Biochemist: The target is a GAF domain-containing protein from Betaproteobacteria.

Target sequence: MRPPALPATEAQRIATLRGLLILDTEPEARFDLITAYAASEFKVPIALVSLVDGNRQWFKSCVGMALGEGPREESFCGHAILEPGIFEIFDARSDERFADNPAVLGNPWVRFYAGCPLVMENGESVGTLCLVDRQPRRLSAWERGQLHVLGKMVAAELQGVPASTVQGRPNIPAFYA

Starting minibinder sequence: QRRRISAETFEKIMKAMKNFRKQMKQKFKEDFGDDEDGDDVDDDEVEEKLEDPFEEFYEVLEEILKKAENQ

Here is the predicted structure of the unmutated complex.
């Protein structure tokens, strides 16, 4: 098992996450609607909004497993926040980073993982909207597009802004004519 | 105690999601053709086409939740 590296901007990332005042709060329909839609649409047993704190991943919303938290060093989401886009593991048993991970060798018996980073307006990734399956799998372009847009909706809800202003990167005026 | 949405509100939300899924499958077919896997389709192009419909869909969900909250 390979623990995830820390982002170069970890101190700012943690400050951003904790500034949302979302950690350790009660479940909310605005996130549960999105995880419910994702679980149904992708036909996966597990869908999560996972926030990567300093030493833990904390689940704001989950379908198919109990709410709670786990250690960051064992997380798939800790790796996913390092990626510019969707982090996809087709079969965790075939990946050196995860093949001996407790979640692969035991409950919930992870095989497939896809995590869309939740990127804030300042560019910091605070967590993921992710899909977990006990069967190996690969997402289609359609499914990746849907997951990416759903991730933007989660990021907007975390920040209280419209989804149209939240993208994979900050608003850049030169991108608009 | 934890908040729970009523069975009636849940059914309205699931119906809205089902309708939205139908609309998105139709839009994907119109924009990209009838490609079950979508392997030949650019991910960024799919995302761009989905943003506005998802914003409209989210507004529908918010309206359903607001009405349930005011009951």

Structural biologist: Every structure and binding outcome here is a prediction from a modeled interface, not a measurement.

Biochemist: The first step makes binder substitutions M24->F, V41->Y and L65->I. On the target, the methionine rests on W142, the valine grazes A141 and the leucine meets L33. What happens?

Structural biologist: Predicted affinity is lower, so the starting design remains the baseline. The variant has no reliable placement on the target, leaving the responsible substitution unclear.

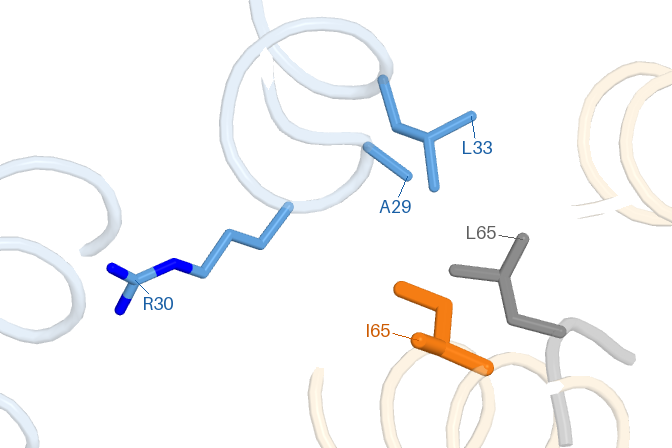
Binder substitution L65->I, with the old side chain gray, the new one orange and target residues A29, R30 and L33 blue. In every panel, a dashed line is a polar contact in that particular model; only those that persist from model to model count as bonds in the text.

Biochemist: What about Y58->A alone? That tyrosine lies against target M153 and E157, hydrogen bonding to the latter.

Structural biologist: It underperforms in silico, and its bound position is uncertain. Alanine probably leaves too little side chain for either the packing or the hydrogen bond.

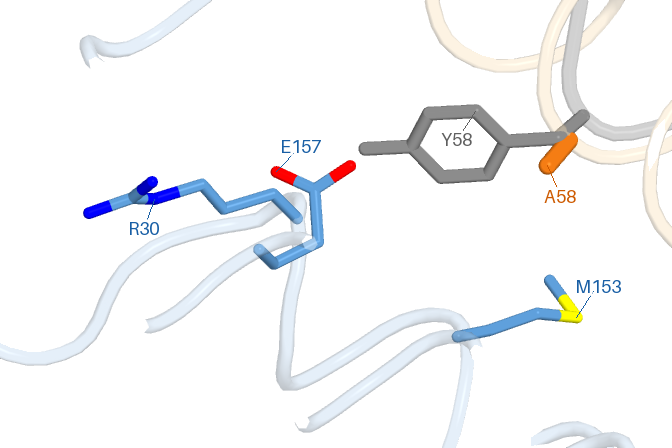
Y58->A beside target R30, M153 and E157.

Biochemist: Suppose that tyrosine changes through Y58->Q, along with E55->R. The glutamate touches target S164 and hydrogen bonds to its backbone.

Structural biologist: The prediction is about level, and the baseline stays. Glutamine still touches target M153 and hydrogen bonds to E157, which may be why it is tolerated. The arginine meets target A163, and binder L65 gains target A29.

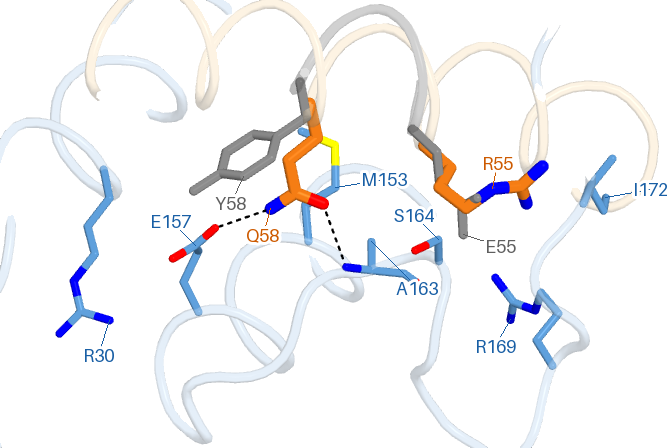
Y58->Q and E55->R near target M153, E157, A163 and S164.

Biochemist: And L50->Q with E51->D? The leucine sits against target W142, G145 and Q146, while the glutamate forms a salt bridge with target K152.

Structural biologist: The pair comes out behind in the prediction, without a dependable complex. Glutamine may be too polar for that surface, or aspartate too short to reach the lysine.

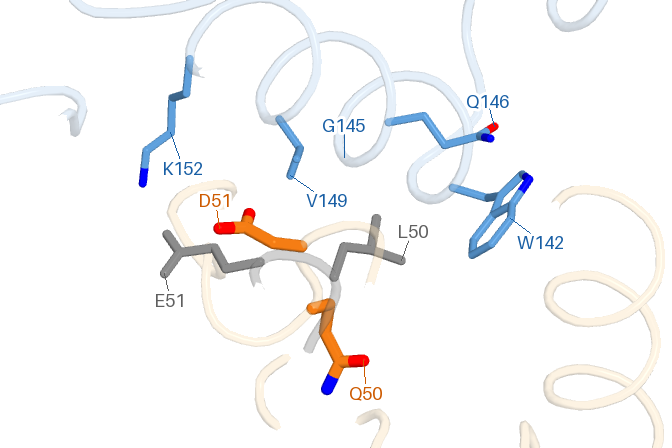
L50->Q and E51->D overlaid on the baseline pose, near target W142, G145, Q146 and K152.

Biochemist: Binder K25 only brushes target W142. How does K25->M fare?

Structural biologist: It lowers predicted affinity, and no clear binding arrangement emerges. So faint an original contact does not explain the loss.

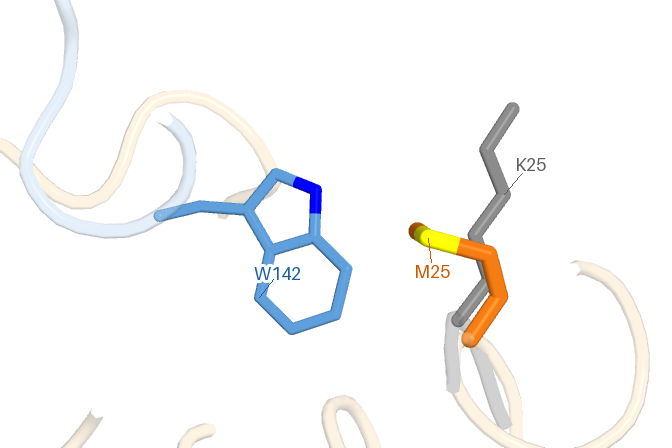
K25->M overlaid on the baseline pose beside target W142.

Biochemist: Take F20->I, R21->H and G38->K. The phenylalanine contacts target Y37, the arginine forms a salt bridge with target E41, and the loop glycine skims target A141.

Structural biologist: This variant underperforms in silico and cannot be placed with confidence. Losing the phenyl ring or the long, charged arginine could be costly, as could restricting the loop, but the effects are inseparable.

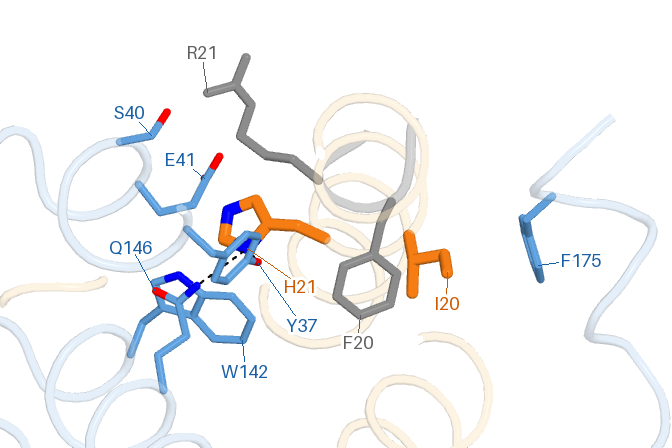
R21->H and F20->I near target Y37, S40 and E41.

Biochemist: What of E36->P and E47->R? The first lies in a loop without lasting target contact. The second, in helix 2, touches target H148 and pairs with K152.

Structural biologist: Predicted affinity is higher, and both enter the baseline. The binder shifts, laying R47 against target G145 and H148. Binder M17, R21 and F32 gain target F175, Y37 and W142, respectively. The added packing may outweigh the lost salt bridge, and proline may stiffen the loop, though neither substitution is isolated.

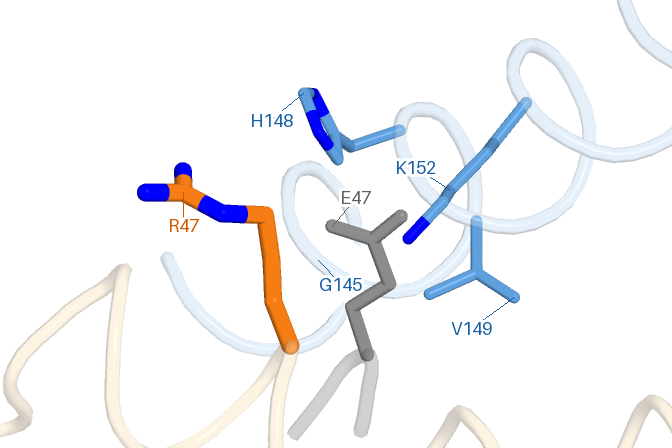
E47->R among target G145, H148, V149 and K152.

Biochemist: Now I13->F, M24->F, K27->M and F54->W. The isoleucine grazes target L33, the methionine grazes target Y37 and W142, and the lysine has no regular partner. The phenylalanine nestles among target Y37, Q146, V149, L150 and M153.

Structural biologist: Predicted affinity is essentially unchanged, so none is kept. In a shifted pose, binder F13 reaches target L33, I34, Y37 and M153, and binder F24 meets target W142, G145 and Q146. But the tryptophan contacts only target V149 and K152, and binder F20 and R21 leave target Y37. Gains and losses appear to cancel.

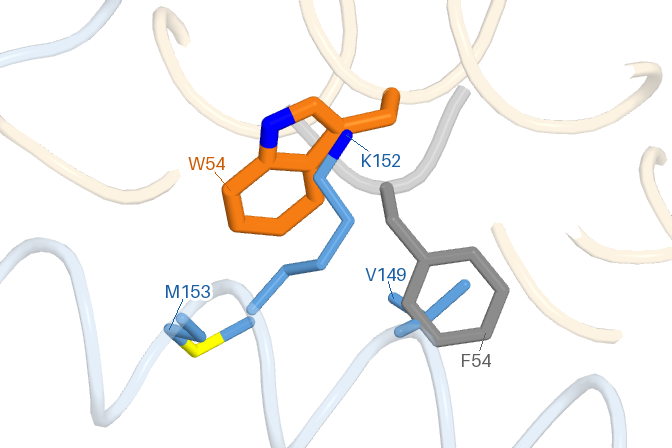
F54->W near target V149, K152 and M153, with the old binder overlaid on the new pose.

Biochemist: Consider R21->Y, F28->V, E51->Q and Y58->V. On the target, the arginine engages Y37, S40 and E41, the phenylalanine W142, and the glutamate K152. The tyrosine touches I34, M153 and E157 and hydrogen bonds to the R30 backbone.

Structural biologist: That set falls far behind in the prediction, with no trustworthy structure. Removing a salt bridge and shrinking two aromatic side chains plausibly weakens both helices' hold.

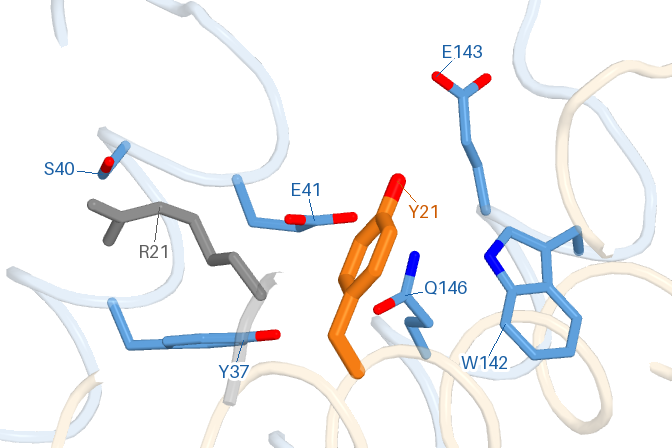
R21->Y overlaid on the baseline pose, near target Y37, S40, E41 and W142.

Biochemist: Binder D43 forms a salt bridge with target R144. What does D43->E do?

Structural biologist: Predicted affinity is much higher, making this the baseline. Glutamate keeps the bridge and adds packing against target A141 and R144, while the binder shifts and its M17 leaves target F175. The extra methylene probably lets the same charge reach its partner with a snugger fit.

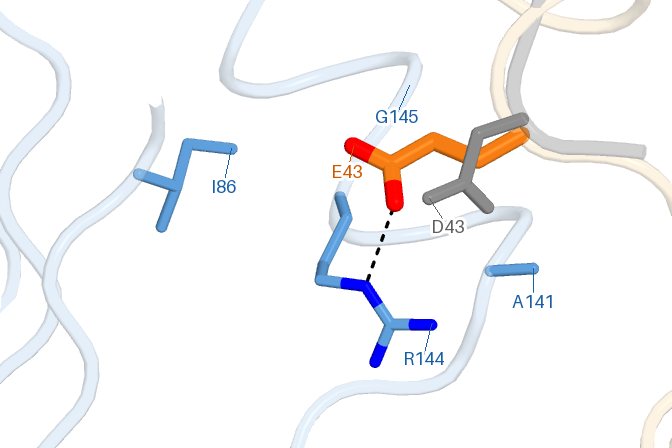
D43->E beside target I86, A141, R144 and G145.

Biochemist: Neither binder M14 nor E55 consistently touches the target now. How about M14->Q with E55->K?

Structural biologist: Together they outperform the baseline in silico and are carried forward. Glutamine settles against target F175, while lysine finds no steady partner. The new contact or the altered charge could be responsible.

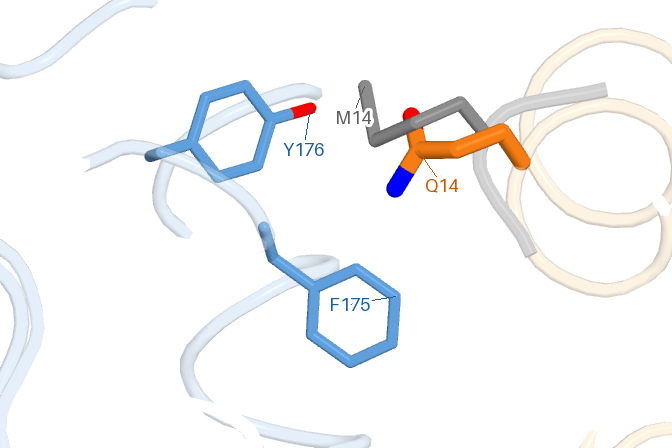
M14->Q beside target F175 and Y176.

Biochemist: And F32->W with F54->S? The first ring leans on target W142, and the second occupies the target patch of Y37, Q146, V149, L150 and M153.

Structural biologist: Predicted affinity is far lower, and the binding geometry is unresolved. Small, polar serine likely leaves that mostly hydrophobic patch unfilled, though the bulkier tryptophan may contribute.

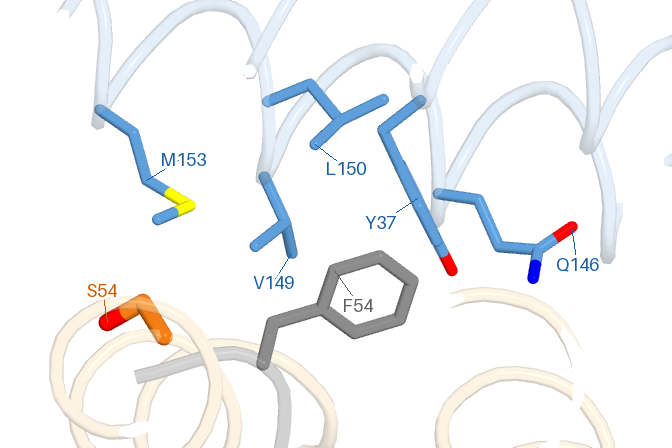
F54->S among target Y37, Q146, V149, L150 and M153.

Biochemist: This step combines Q1->S, R3->Y, Y58->F and E62->R. The first two lack stable contacts. Binder Y58 hydrogen bonds to the target R30 backbone and touches R30, L33, I34, M153 and E157. Binder E62 sits near the similarly charged target E157.

Structural biologist: The combination comes out ahead in the prediction and becomes the baseline. With the pose shifted, the serine grazes target E26 and P27, and binder Y3 lies along target P27, E28, A29 and D32, hydrogen bonding to D32. Binder F58 fits against target L33, I34, Y37, L150 and M153, while binder R62 forms a salt bridge with target E157. Turning repulsion into attraction, burying a nonpolar ring and extending the interface may all help.

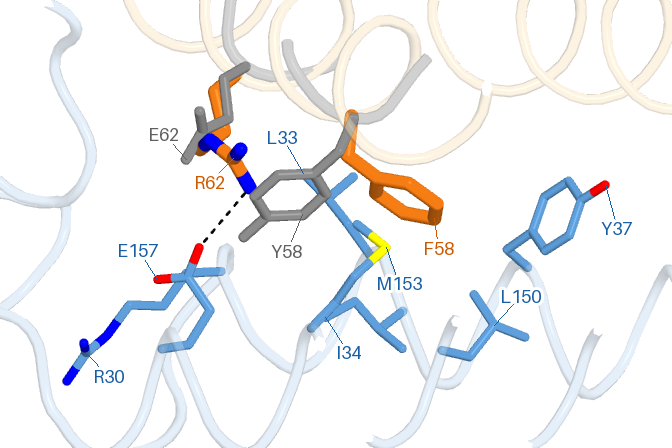
Y58->F and E62->R near target L33, I34, Y37, L150, M153 and E157.

Biochemist: What about V41->F, E43->R, L50->M and F54->R? On the target, the valine touches A141, the glutamate bonds with R144 and H148, the leucine meets W142 and Q146, and the phenylalanine fills its usual patch.

Structural biologist: It underperforms badly in silico, yielding no convincing complex. Probably one arginine repels target R144 and the other puts charge into hydrophobic surroundings, but the blame cannot be divided.

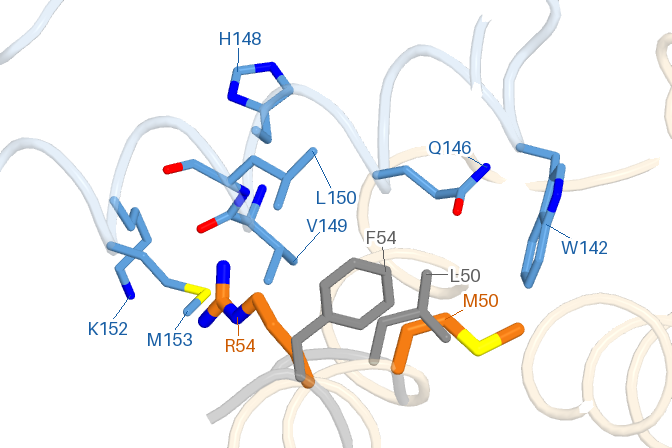
F54->R and L50->M overlaid on the baseline pose, near target W142, Q146, V149, L150 and M153.

Biochemist: Suppose M24->F accompanies E51->M. The old residues contact target W142 and pair with target K152, respectively.

Structural biologist: Predicted affinity is lower. The binder moves, with the phenylalanine still on target W142 and the new methionine against target V149 and K152. The salt bridge disappears, as does the hydrogen bond from binder E43 to target H148, and added packing apparently fails to compensate.

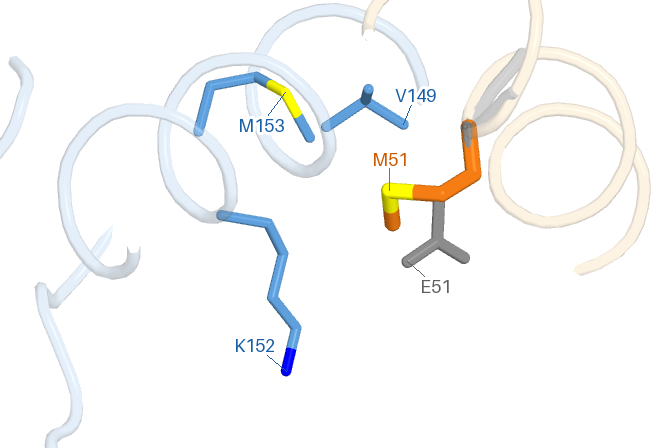
E51->M beside target V149, K152 and M153.

Biochemist: Binder R2 rests against target E26. What follows from R2->Y?

Structural biologist: Roughly a tie in the prediction, so the baseline stands. Tyrosine only skims target P27 and L67. As the pose shifts, binder R4 and F10 gain target N171 and F175, but binder Y3 loses target E28 and A29, seemingly an even trade.

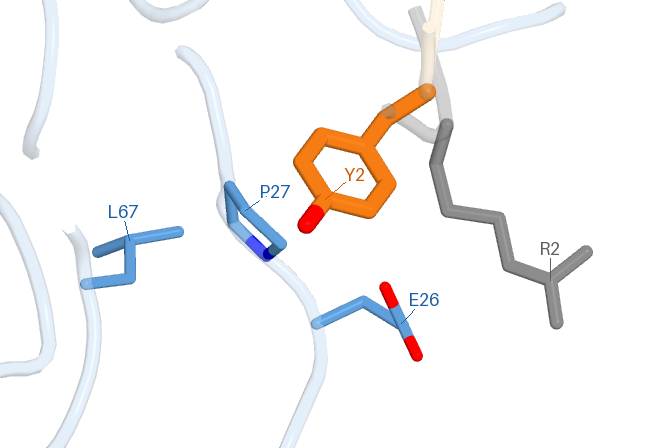
R2->Y near target E26, P27 and L67, with the old binder overlaid on the new pose.

Biochemist: Take M24->I, K25->R and K49->F. Binder M24 touches target W142, binder K25 lies near the positive target K43, and binder K49 has no persistent contact.

Structural biologist: These outperform the baseline in silico and are kept. All three new side chains meet target W142, as does binder P36, although a few contacts elsewhere lapse. Enclosing the tryptophan's broad ring more fully is a likely reason, with no single substitution earning the credit.

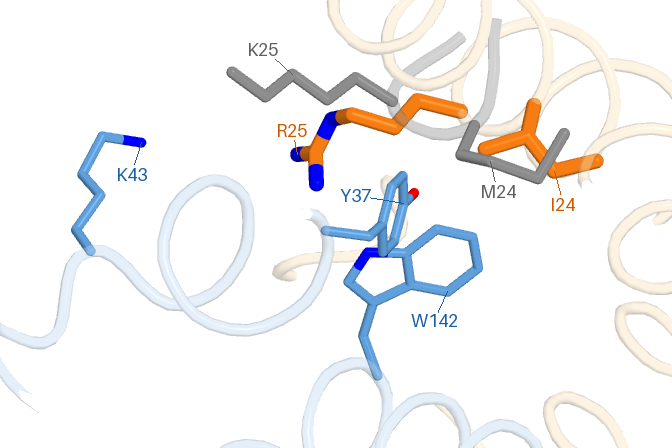
M24->I and K25->R near target Y37, K43 and W142.

Biochemist: And P36->Y, V46->D and F54->E? The proline touches target W142, the valine target W142 and G145, and the phenylalanine the patch around target V149 and L150.

Structural biologist: They come out far behind in the prediction, with no credible placement. Burying two carboxylates against largely nonpolar surfaces is probably costly, and the loop change may add to it.

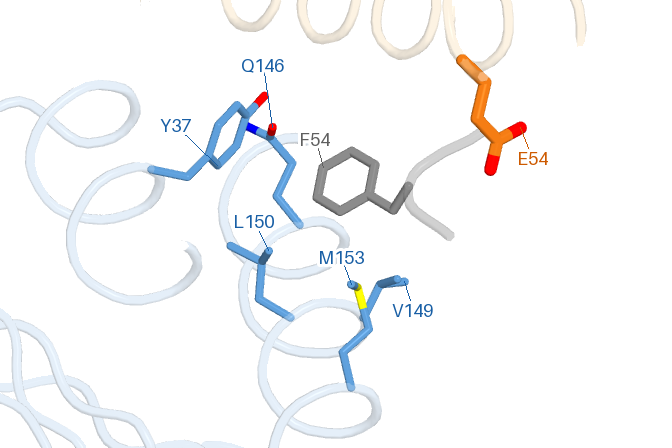
F54->E overlaid on the baseline pose, among target Y37, Q146, V149, L150 and M153.

Biochemist: Which design is best overall?

Structural biologist: The one carrying Q1->S, R3->Y, M14->Q, M24->I, K25->R, E36->P, D43->E, E47->R, K49->F, E55->K, Y58->F and E62->R. Its predicted affinity is far higher than the starting design's, and its interface is modeled with confidence.

Its sequence: SRYRISAETFEKIQKAMKNFRKQIRQKFKEDFGDDPDGDDVDEDEVREFLEDPFKEFFEVLREILKKAENQ

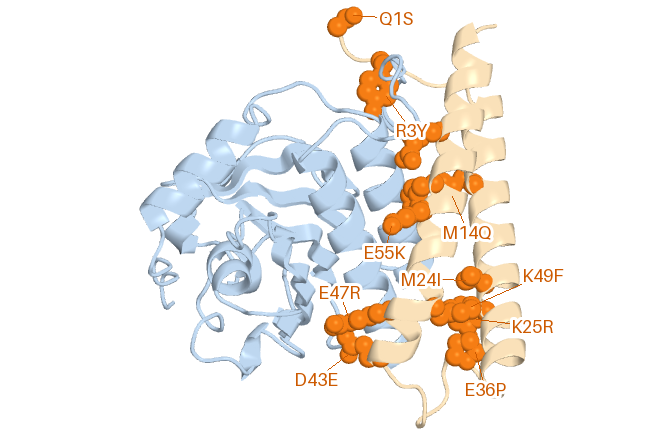
The final complex, with the target pale blue, the binder pale orange and side chains that differ from the start as orange spheres.

Biochemist: So what does this target want from a binder?

Structural biologist: The predictions favor hydrophobic coverage of two areas. The target surface formed by L33, I34, Y37, V149, L150 and M153 takes phenylalanines at binder positions 54 and 58, supported by binder I13, M17, F20, F57, L61 and L65. Target W142 suits a collar of mostly nonpolar side chains, supplied by binder I24, R25, F28, P36, V46, F49 and L50.

Around those areas, they favor complementary charges: binder R21 with target E41, binder E43 with target R144, binder E51 with target K152, and binder R62 with target E157. Glutamate over aspartate at binder position 43 is the clearest single gain. Binder Y3 extends the interface with a ring that also hydrogen bonds to target D32.

They disfavor small polar or charged residues at binder position 54, alanine or valine at 58, polar replacements at 46 and 50, methionine at 25, and giving up glutamate at 43 or 51. Most of those warnings come from combined substitutions, so they are best read as a pattern: keep the hydrophobic surfaces covered and the surrounding charges paired.